# Nanobody mutants against a DUF1653 domain

The surface this nanobody covers is a patch of strands and neighbouring loops on a DUF1653 domain-containing protein from Acetobacteraceae. All structures and outcomes described here are computed, and none has been measured.

Target sequence: MSEQTSQNATNEQTEHPRPGLYRHYKGGLYTVICVGQHSETEEWLVTYRSEALGSYWVRPLSMWQQSVNGVPRFAYIGEDEQKNRGV

Starting nanobody: QVQLQESGGGLVQAGGSLRLSCAGSGRTISTYYMAWFRQAPGKEREFVSSISSDGSTTVYRDSVKGRFTIARDNAANAVYLQMNSLKPEDTAVYYCAAYTASRPGIYWGQGTQVTVSS

Predicted complex (target, then binder):
């Protein structure tokens, strides 16, 4: 599937973060695993791994998408191109 | 295109030190964030350390804090990883990586083997 419009184009938010590696604006690296919906509140939540800690965290989608002083808090930097090819 | 080449790996006794270098060519790395990752056989590649383009911000995996130090020399187009107090669990192929926030993609080096014997 295409990487961006990829979520079956059924995602009304259209801005769900792609799975893959992200840079935090302060330089930390994080991997988005998936975006899920809280079963009771219906809030969208981003599940991600802190590369520095090796642990998994969850935060609201709206907080993932924030900007700090005009700079995205988390910026997508992609997946390993060599690893993604499977060859 | 930036090309990255690691060097400085080798066999070292536990408790010893190694200094890895990552030389950039084809393009300056001065505008890139630089990172070290490592991969042991049968395991996923894991983050080790990163440094911002101007060198002002560094991040370390918790298990290497206090033992490893990342540094960059933009005039030499190079990044370094000083590894002290090495442990057998640090044994891996170490990869240098370069990336920006403004464009997707990560450039990877070929890797250099570090083997720490007990």
């Amino acid at each position: 599937m295409s990487e961006q419009t990829s979520q079956n184009a059924t995602n009304e938010q259209t801005e769900h973060p792609r799975p893959g590696l992200y840079r935090h604006y302060k330089g930390g690296l994080y991997t988005v695993i998936c975006v899920g919906q809280h079963s009771e509140t219906e809030e969208w939540l981003v599940t991600y791994r802190s590369e520095a800690l090796g642990s998994y965290w969850v935060r609201p989608l709206s907080m993932w998408q924030q900007s700090v002083n005009g700079v995205p808090r988390f910026a997508y930097i992609g997946e390993d191109e060599q690893k993604n090819r499977g060859v | 295109q930036v090309q990255l080449q690691e060097s400085g790996g080798g066999l070292v006794q536990a408790g010893g030190s190694l200094r890895l270098s990552c030389a950039g060519s084809g393009r300056t790395i001065s505008t890139y964030y630089m990172a070290w990752f490592r991969q042991a056989p049968g395991k996923e590649r894991e983050f080790v350390s990163s440094i911002s383009s101007d060198g002002s911000t560094t991040v370390y995996r918790d298990s290497v804090k206090g033992r490893f130090t990342i540094a960059r020399d933009n005039a030499a187009n190079a990044v370094y990883l000083q590894m002290n107090s090495l442990k057998p669990e640090d044994t891996a192929v170490y990869y240098c990586a370069a990336y920006t926030a403004s464009r997707p993609g990560i450039y990877w080096g070929q890797g250099t083997q570090v083997t720490v014997s007990s």

Numbering runs sequentially along each chain, without an antibody numbering scheme. Each mutant is compared with the parent sequence, meaning the best design so far.

## 1. I106V

The binder's Ile106 lies in CDR3 and has no assignable contacts, because the starting design lacks a reliable pose. Predicted binding is unchanged with valine. The mutant does not settle on the target either, and the parent sequence stays.

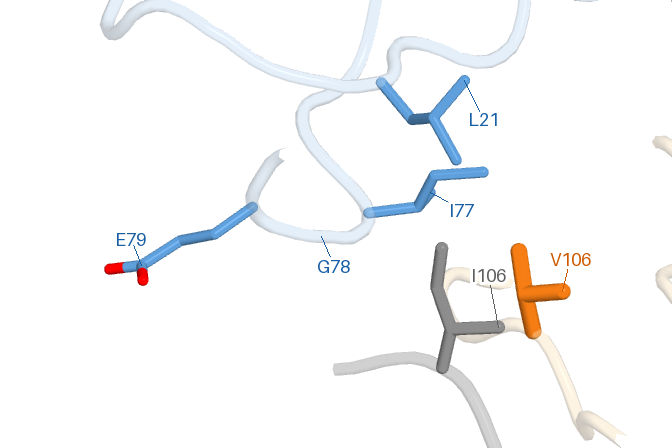
I106V near target Leu21, Ile77, Gly78 and Glu79, with the old side chain gray, the new one orange and target residues blue. These views use one predicted model apiece and draw its polar contacts as dashes; a bond that most other predictions lack is treated as absent in the text.

## 2. G105F

This mutation replaces the adjacent CDR3 glycine, also without known contacts. The mutant ranks lower and is dropped. With neither design reliably placed, contacts cannot explain why.

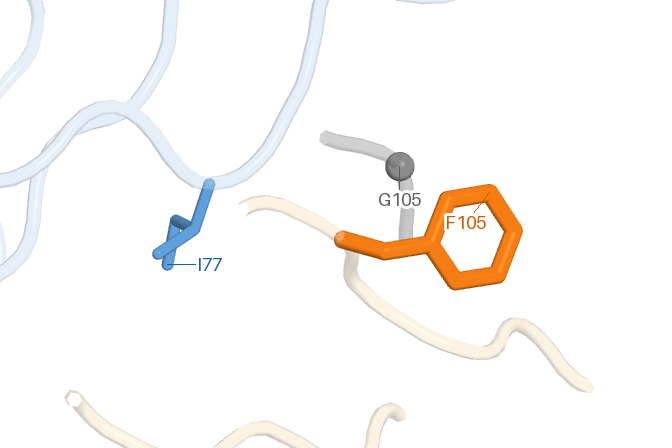
G105F beside target Ile77.

## 3. S50N and A101L

Neither Ser50 in CDR2 nor Ala101 in CDR3 has a defined partner. The pair of mutations is predicted to be beneficial and is carried forward. A pose emerges in which Asn50 hydrogen-bonds to the backbone of target Gly27, and the Leu101 backbone to target Arg23. These bonds may anchor the two loops, but neither mutation can be credited alone.

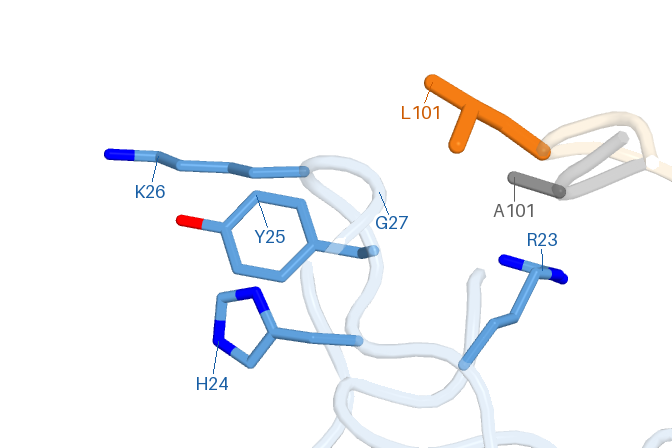
A101L near target Arg23 to Gly27, with the designs superposed.

## 4. Y99L and I106P

In CDR3, Tyr99 rests against target Arg23 and Leu29 and hydrogen-bonds to the Gly27 backbone, while Ile106 touches target Ile77. Predicted binding is sharply reduced, and the pose becomes uncertain. Leucine lacks the ring and hydroxyl, and proline constrains the backbone, so either could be responsible.

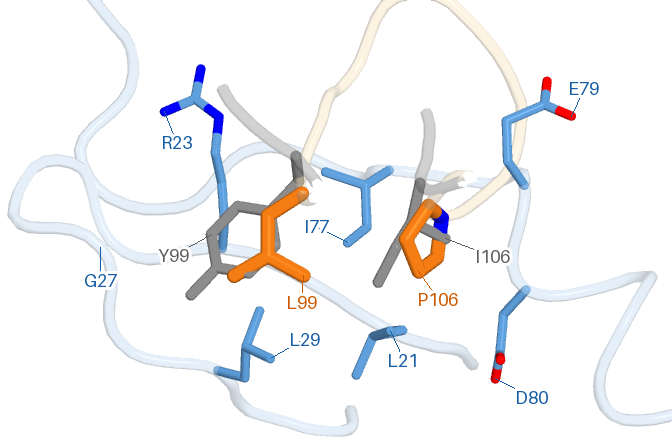
Y99L and I106P superposed on the parent pose, near target Leu21, Arg23, Gly27, Leu29 and Ile77.

## 5. L101R

Leu101 bonds to target Arg23 through its backbone. Arginine here is predicted to be very damaging, and no dependable pose remains. It could in principle make the same bond, so repulsion from Arg23 is a plausible cause.

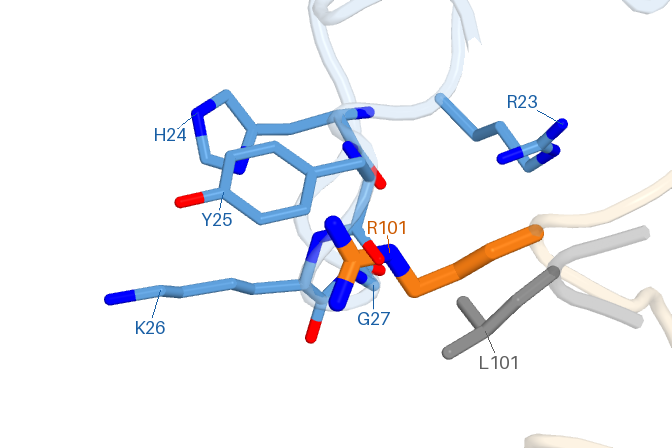
L101R superposed on the parent pose, near target Arg23 to Gly27.

## 6. N50S and G105H

Asn50 bonds to the target's Gly27 backbone, and Gly105 makes a backbone-to-backbone hydrogen bond with target Ile77. The mutant ranks lower and cannot be placed with confidence. Both mutations alter hydrogen-bonding positions, and their effects cannot be separated.

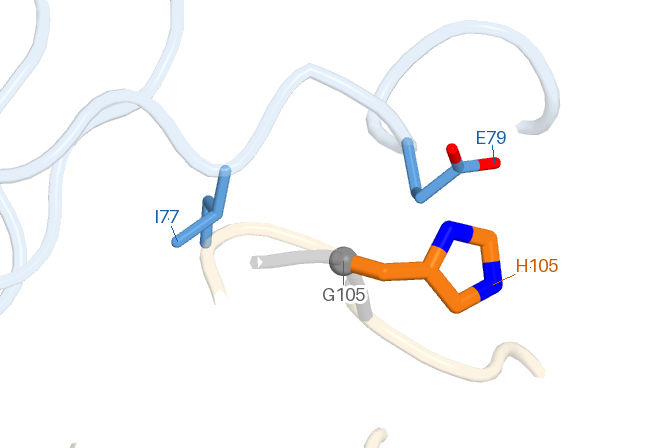
G105H superposed on the parent pose, near target Ile77 and Glu79.

## 7. Y33D

Tyr33 in CDR1 lies against target Gly27 and hydrogen-bonds to the Lys26 backbone. Predicted binding is greatly improved with aspartate, and this mutant becomes the parent sequence.

Asp33 contacts target Arg23 and forms a salt bridge with it. The pose shifts: Ile106 gains target Leu21, while Tyr99 and Leu101 lose their hydrogen bonds to Gly27 and Arg23. Pairing with the arginine's charge probably outweighs those losses.

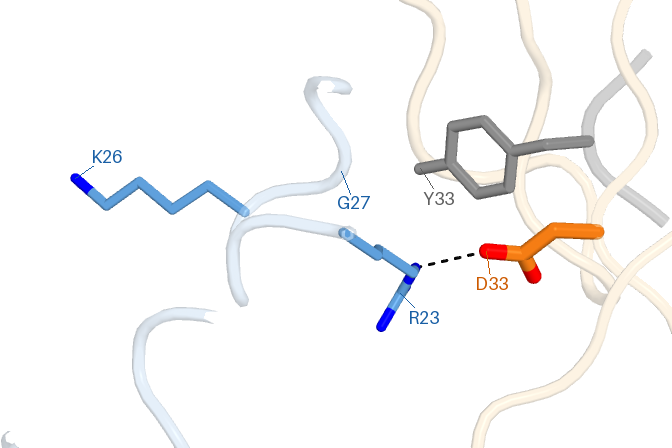
Y33D with target Arg23, Lys26 and Gly27.

## 8. P104D

Pro104 in CDR3 leans on target Tyr76. The mutation is predicted to be deleterious and is not kept. Asp104 finds no lasting partner, the Gly105 bond to target Ile77 disappears, and binder Arg103 comes close to the like-charged target Arg18. A small charged group seems a poor substitute for nonpolar contact with the tyrosine.

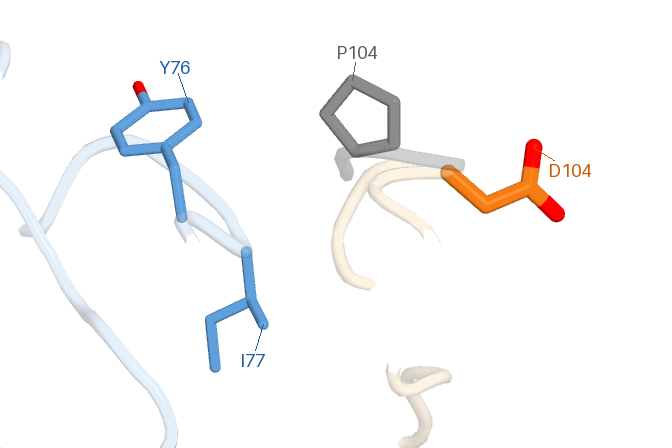
P104D with target Tyr76 and Ile77.

## 9. Y99M and P104L

Tyr99 now sits against target Leu29 and Ile77, and Pro104 against Tyr76. This mutant ranks far lower and has no trustworthy pose. Both replacements are hydrophobic, which suggests that shape or rigidity also matters at one or both sites.

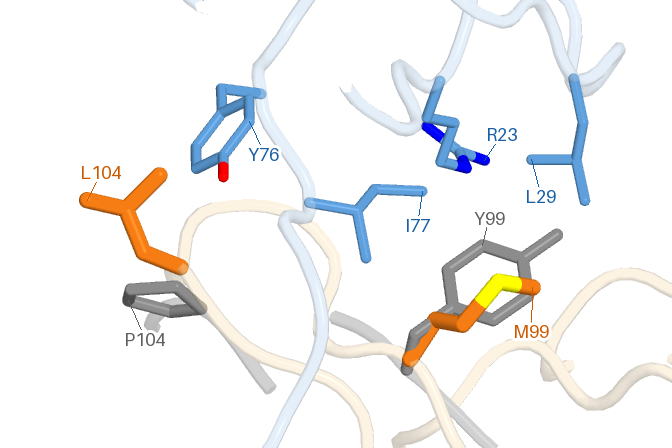
Y99M and P104L near target Arg23, Leu29, Tyr76 and Ile77.

## 10. S52I

Ser52 in CDR2 makes no persistent contact with the target. Isoleucine is predicted to be advantageous and joins the parent sequence. It reaches target Arg23 and Gly27, probably covering the arginine's aliphatic stem and the flat glycine surface that serine leaves open.

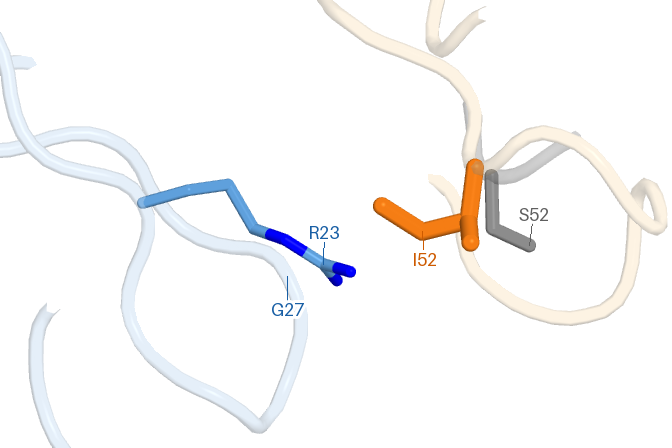
S52I with target Arg23 and Gly27.

## 11. I52T and Y99T

Ile52 covers target Arg23 and Gly27, while Tyr99 spans Leu29 and Ile77. Predicted binding is greatly reduced. Thr52 only grazes its partners, and Thr99 keeps just Ile77. Binder Asn50 picks up Leu29, but Val59 loses target Gly28. Two smaller, more polar side chains probably leave the interface underfilled, though each one's share is unknown.

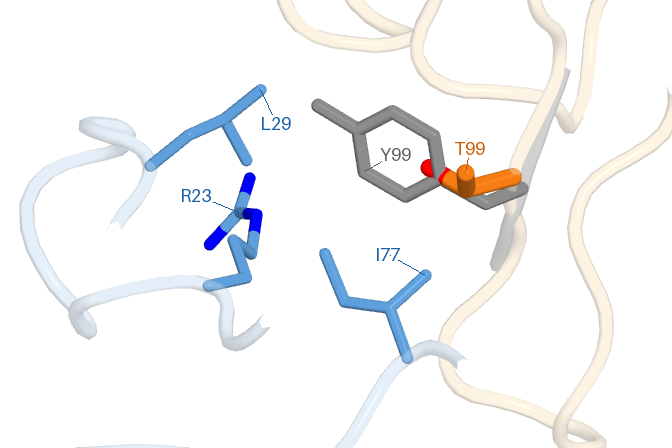
Y99T with target Arg23, Leu29 and Ile77.

## 12. D33Y and N50S

Asp33 holds the salt bridge to target Arg23, and Asn50 bonds to the Gly27 backbone. Restoring both starting residues is predicted to be strongly deleterious.

Ser50 keeps the Gly27 bond, while Tyr33 lies against Arg23 and Gly27 and bonds to the target's Tyr25 backbone. The pose moves, bringing binder Val59 onto Gly27 but parting Arg45 from target Gln82 and Ile106 from Leu21. Given mutant 7, the missing salt bridge is the likelier cause.

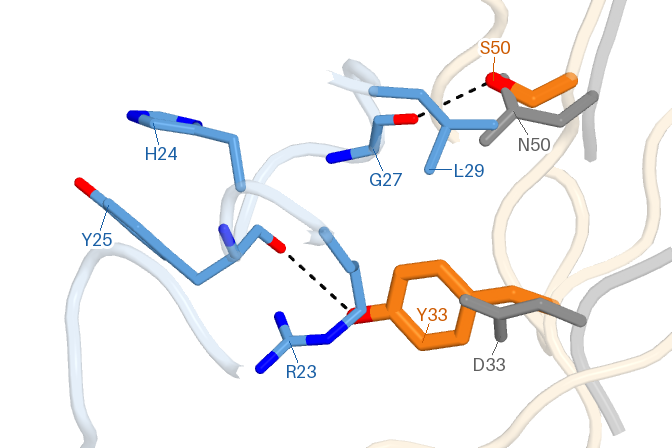
D33Y and N50S with target Arg23, His24, Tyr25, Gly27 and Leu29.

## 13. P104I

Pro104 contacts target Tyr76. Isoleucine is predicted to be tolerated, and the parent sequence stands. Unlike aspartate, it keeps the contact, suggesting that nonpolar surface matters more here than the proline ring.

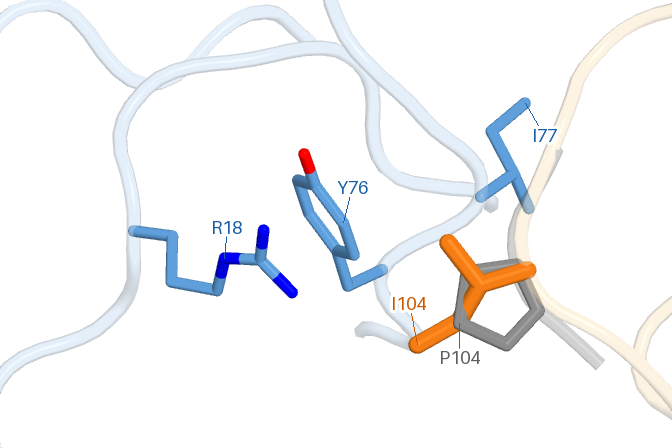
P104I with target Arg18, Tyr76 and Ile77.

## 14. G105K

Gly105 pairs its backbone with that of target Ile77. Lysine is predicted to be neutral and is not adopted. The backbone bond survives, Lys105 forms a salt bridge with target Glu81, and Leu101 touches target Ala75. The new charge pair may be too exposed to water to add much.

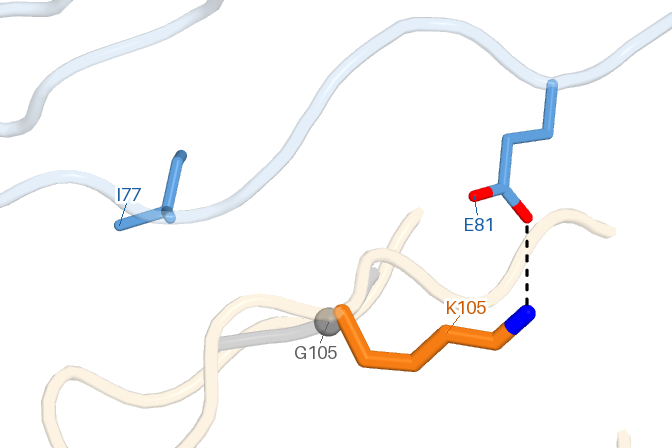
G105K with target Ile77 and Glu81.

## 15. Y107H

Tyr107 in CDR3 has no regular target partner. Predicted binding is unchanged, so tyrosine stays. Histidine makes no stable contact either, as fits a peripheral position, and binder Arg45 leaves target Gln82 at no evident cost.

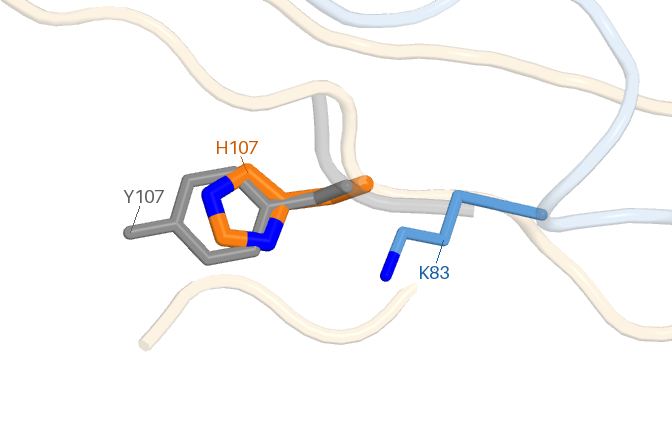
Y107H near target Lys83.

## 16. I106F

Ile106 nestles against target Leu21, Ile77 and Gly78. The phenylalanine mutant ranks lower and is dropped. It keeps Leu21 and Ile77 but loses Gly78. Elsewhere, binder Phe37 leaves target Leu29 and Val59 gains Gly27. The larger ring may fit less closely and nudge the framework aside.

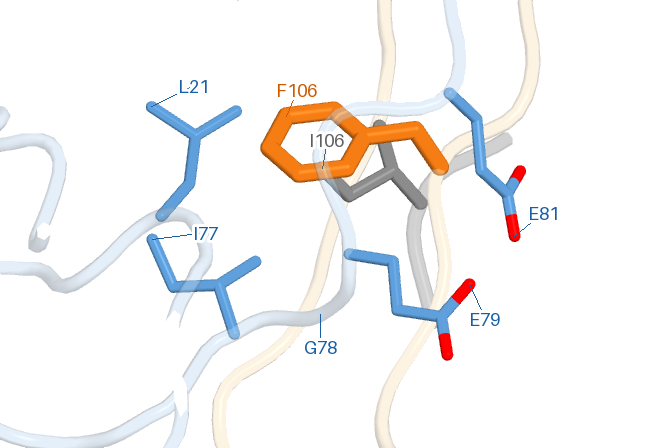
I106F with target Leu21, Ile77, Gly78, Glu79 and Glu81.

## 17. D33Y and V59I

Asp33 pairs with target Arg23, and Val59 in CDR2 rests on target Gly28. Together the mutations are predicted to be highly damaging, leaving no well-defined pose. Losing the salt bridge again is the probable reason, but V59I is never tested alone.

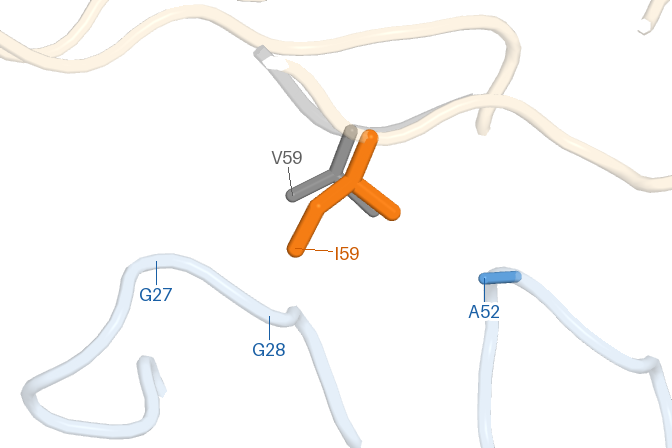
V59I near target Gly27, Gly28 and Ala52.

## What this target wants from a binder

The best design is mutant 10, which carries Y33D, S50N, S52I and A101L. It ranks far higher than the start, and its predicted interface is moderately confident.

Final sequence: QVQLQESGGGLVQAGGSLRLSCAGSGRTISTYDMAWFRQAPGKEREFVSNIISDGSTTVYRDSVKGRFTIARDNAANAVYLQMNSLKPEDTAVYYCAAYTLSRPGIYWGQGTQVTVSS

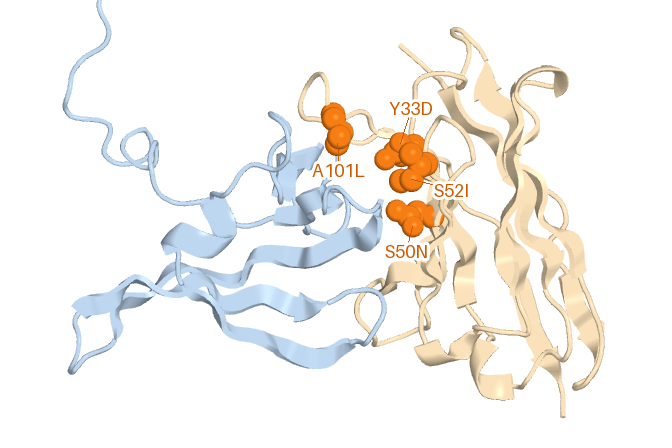
The final complex, with the target pale blue, the binder pale orange and side chains that differ from the start as orange spheres.

The predictions favor surrounding target Arg23 with an acidic residue at binder position 33 and aliphatic side chains at 52 and 101. Beside these, Asn50 bonds to the target's Gly27 backbone and Val59 covers Gly28.

They also favor nonpolar CDR3 contacts along the target's strands: Tyr99 on Leu29 and Ile77, proline or isoleucine at 104 on Tyr76, and Ile106 on Leu21, Ile77 and Gly78. Position 105 bonds to Ile77 through its backbone and accepts glycine or lysine.

The framework completes the modelled interface, though no mutant tests it. Binder Phe37 and Phe47 meet target Leu29, Phe47 also touches Glu51 and Ala52, Asp62 pairs backbones with Ala52, and Gln39 and Arg45 meet Gln82.

The predictions disfavor tyrosine at 33, arginine at 101, aspartate at 104 and phenylalanine at 106. Every mutant lacking Tyr99 ranks far lower, although each also carries a second mutation.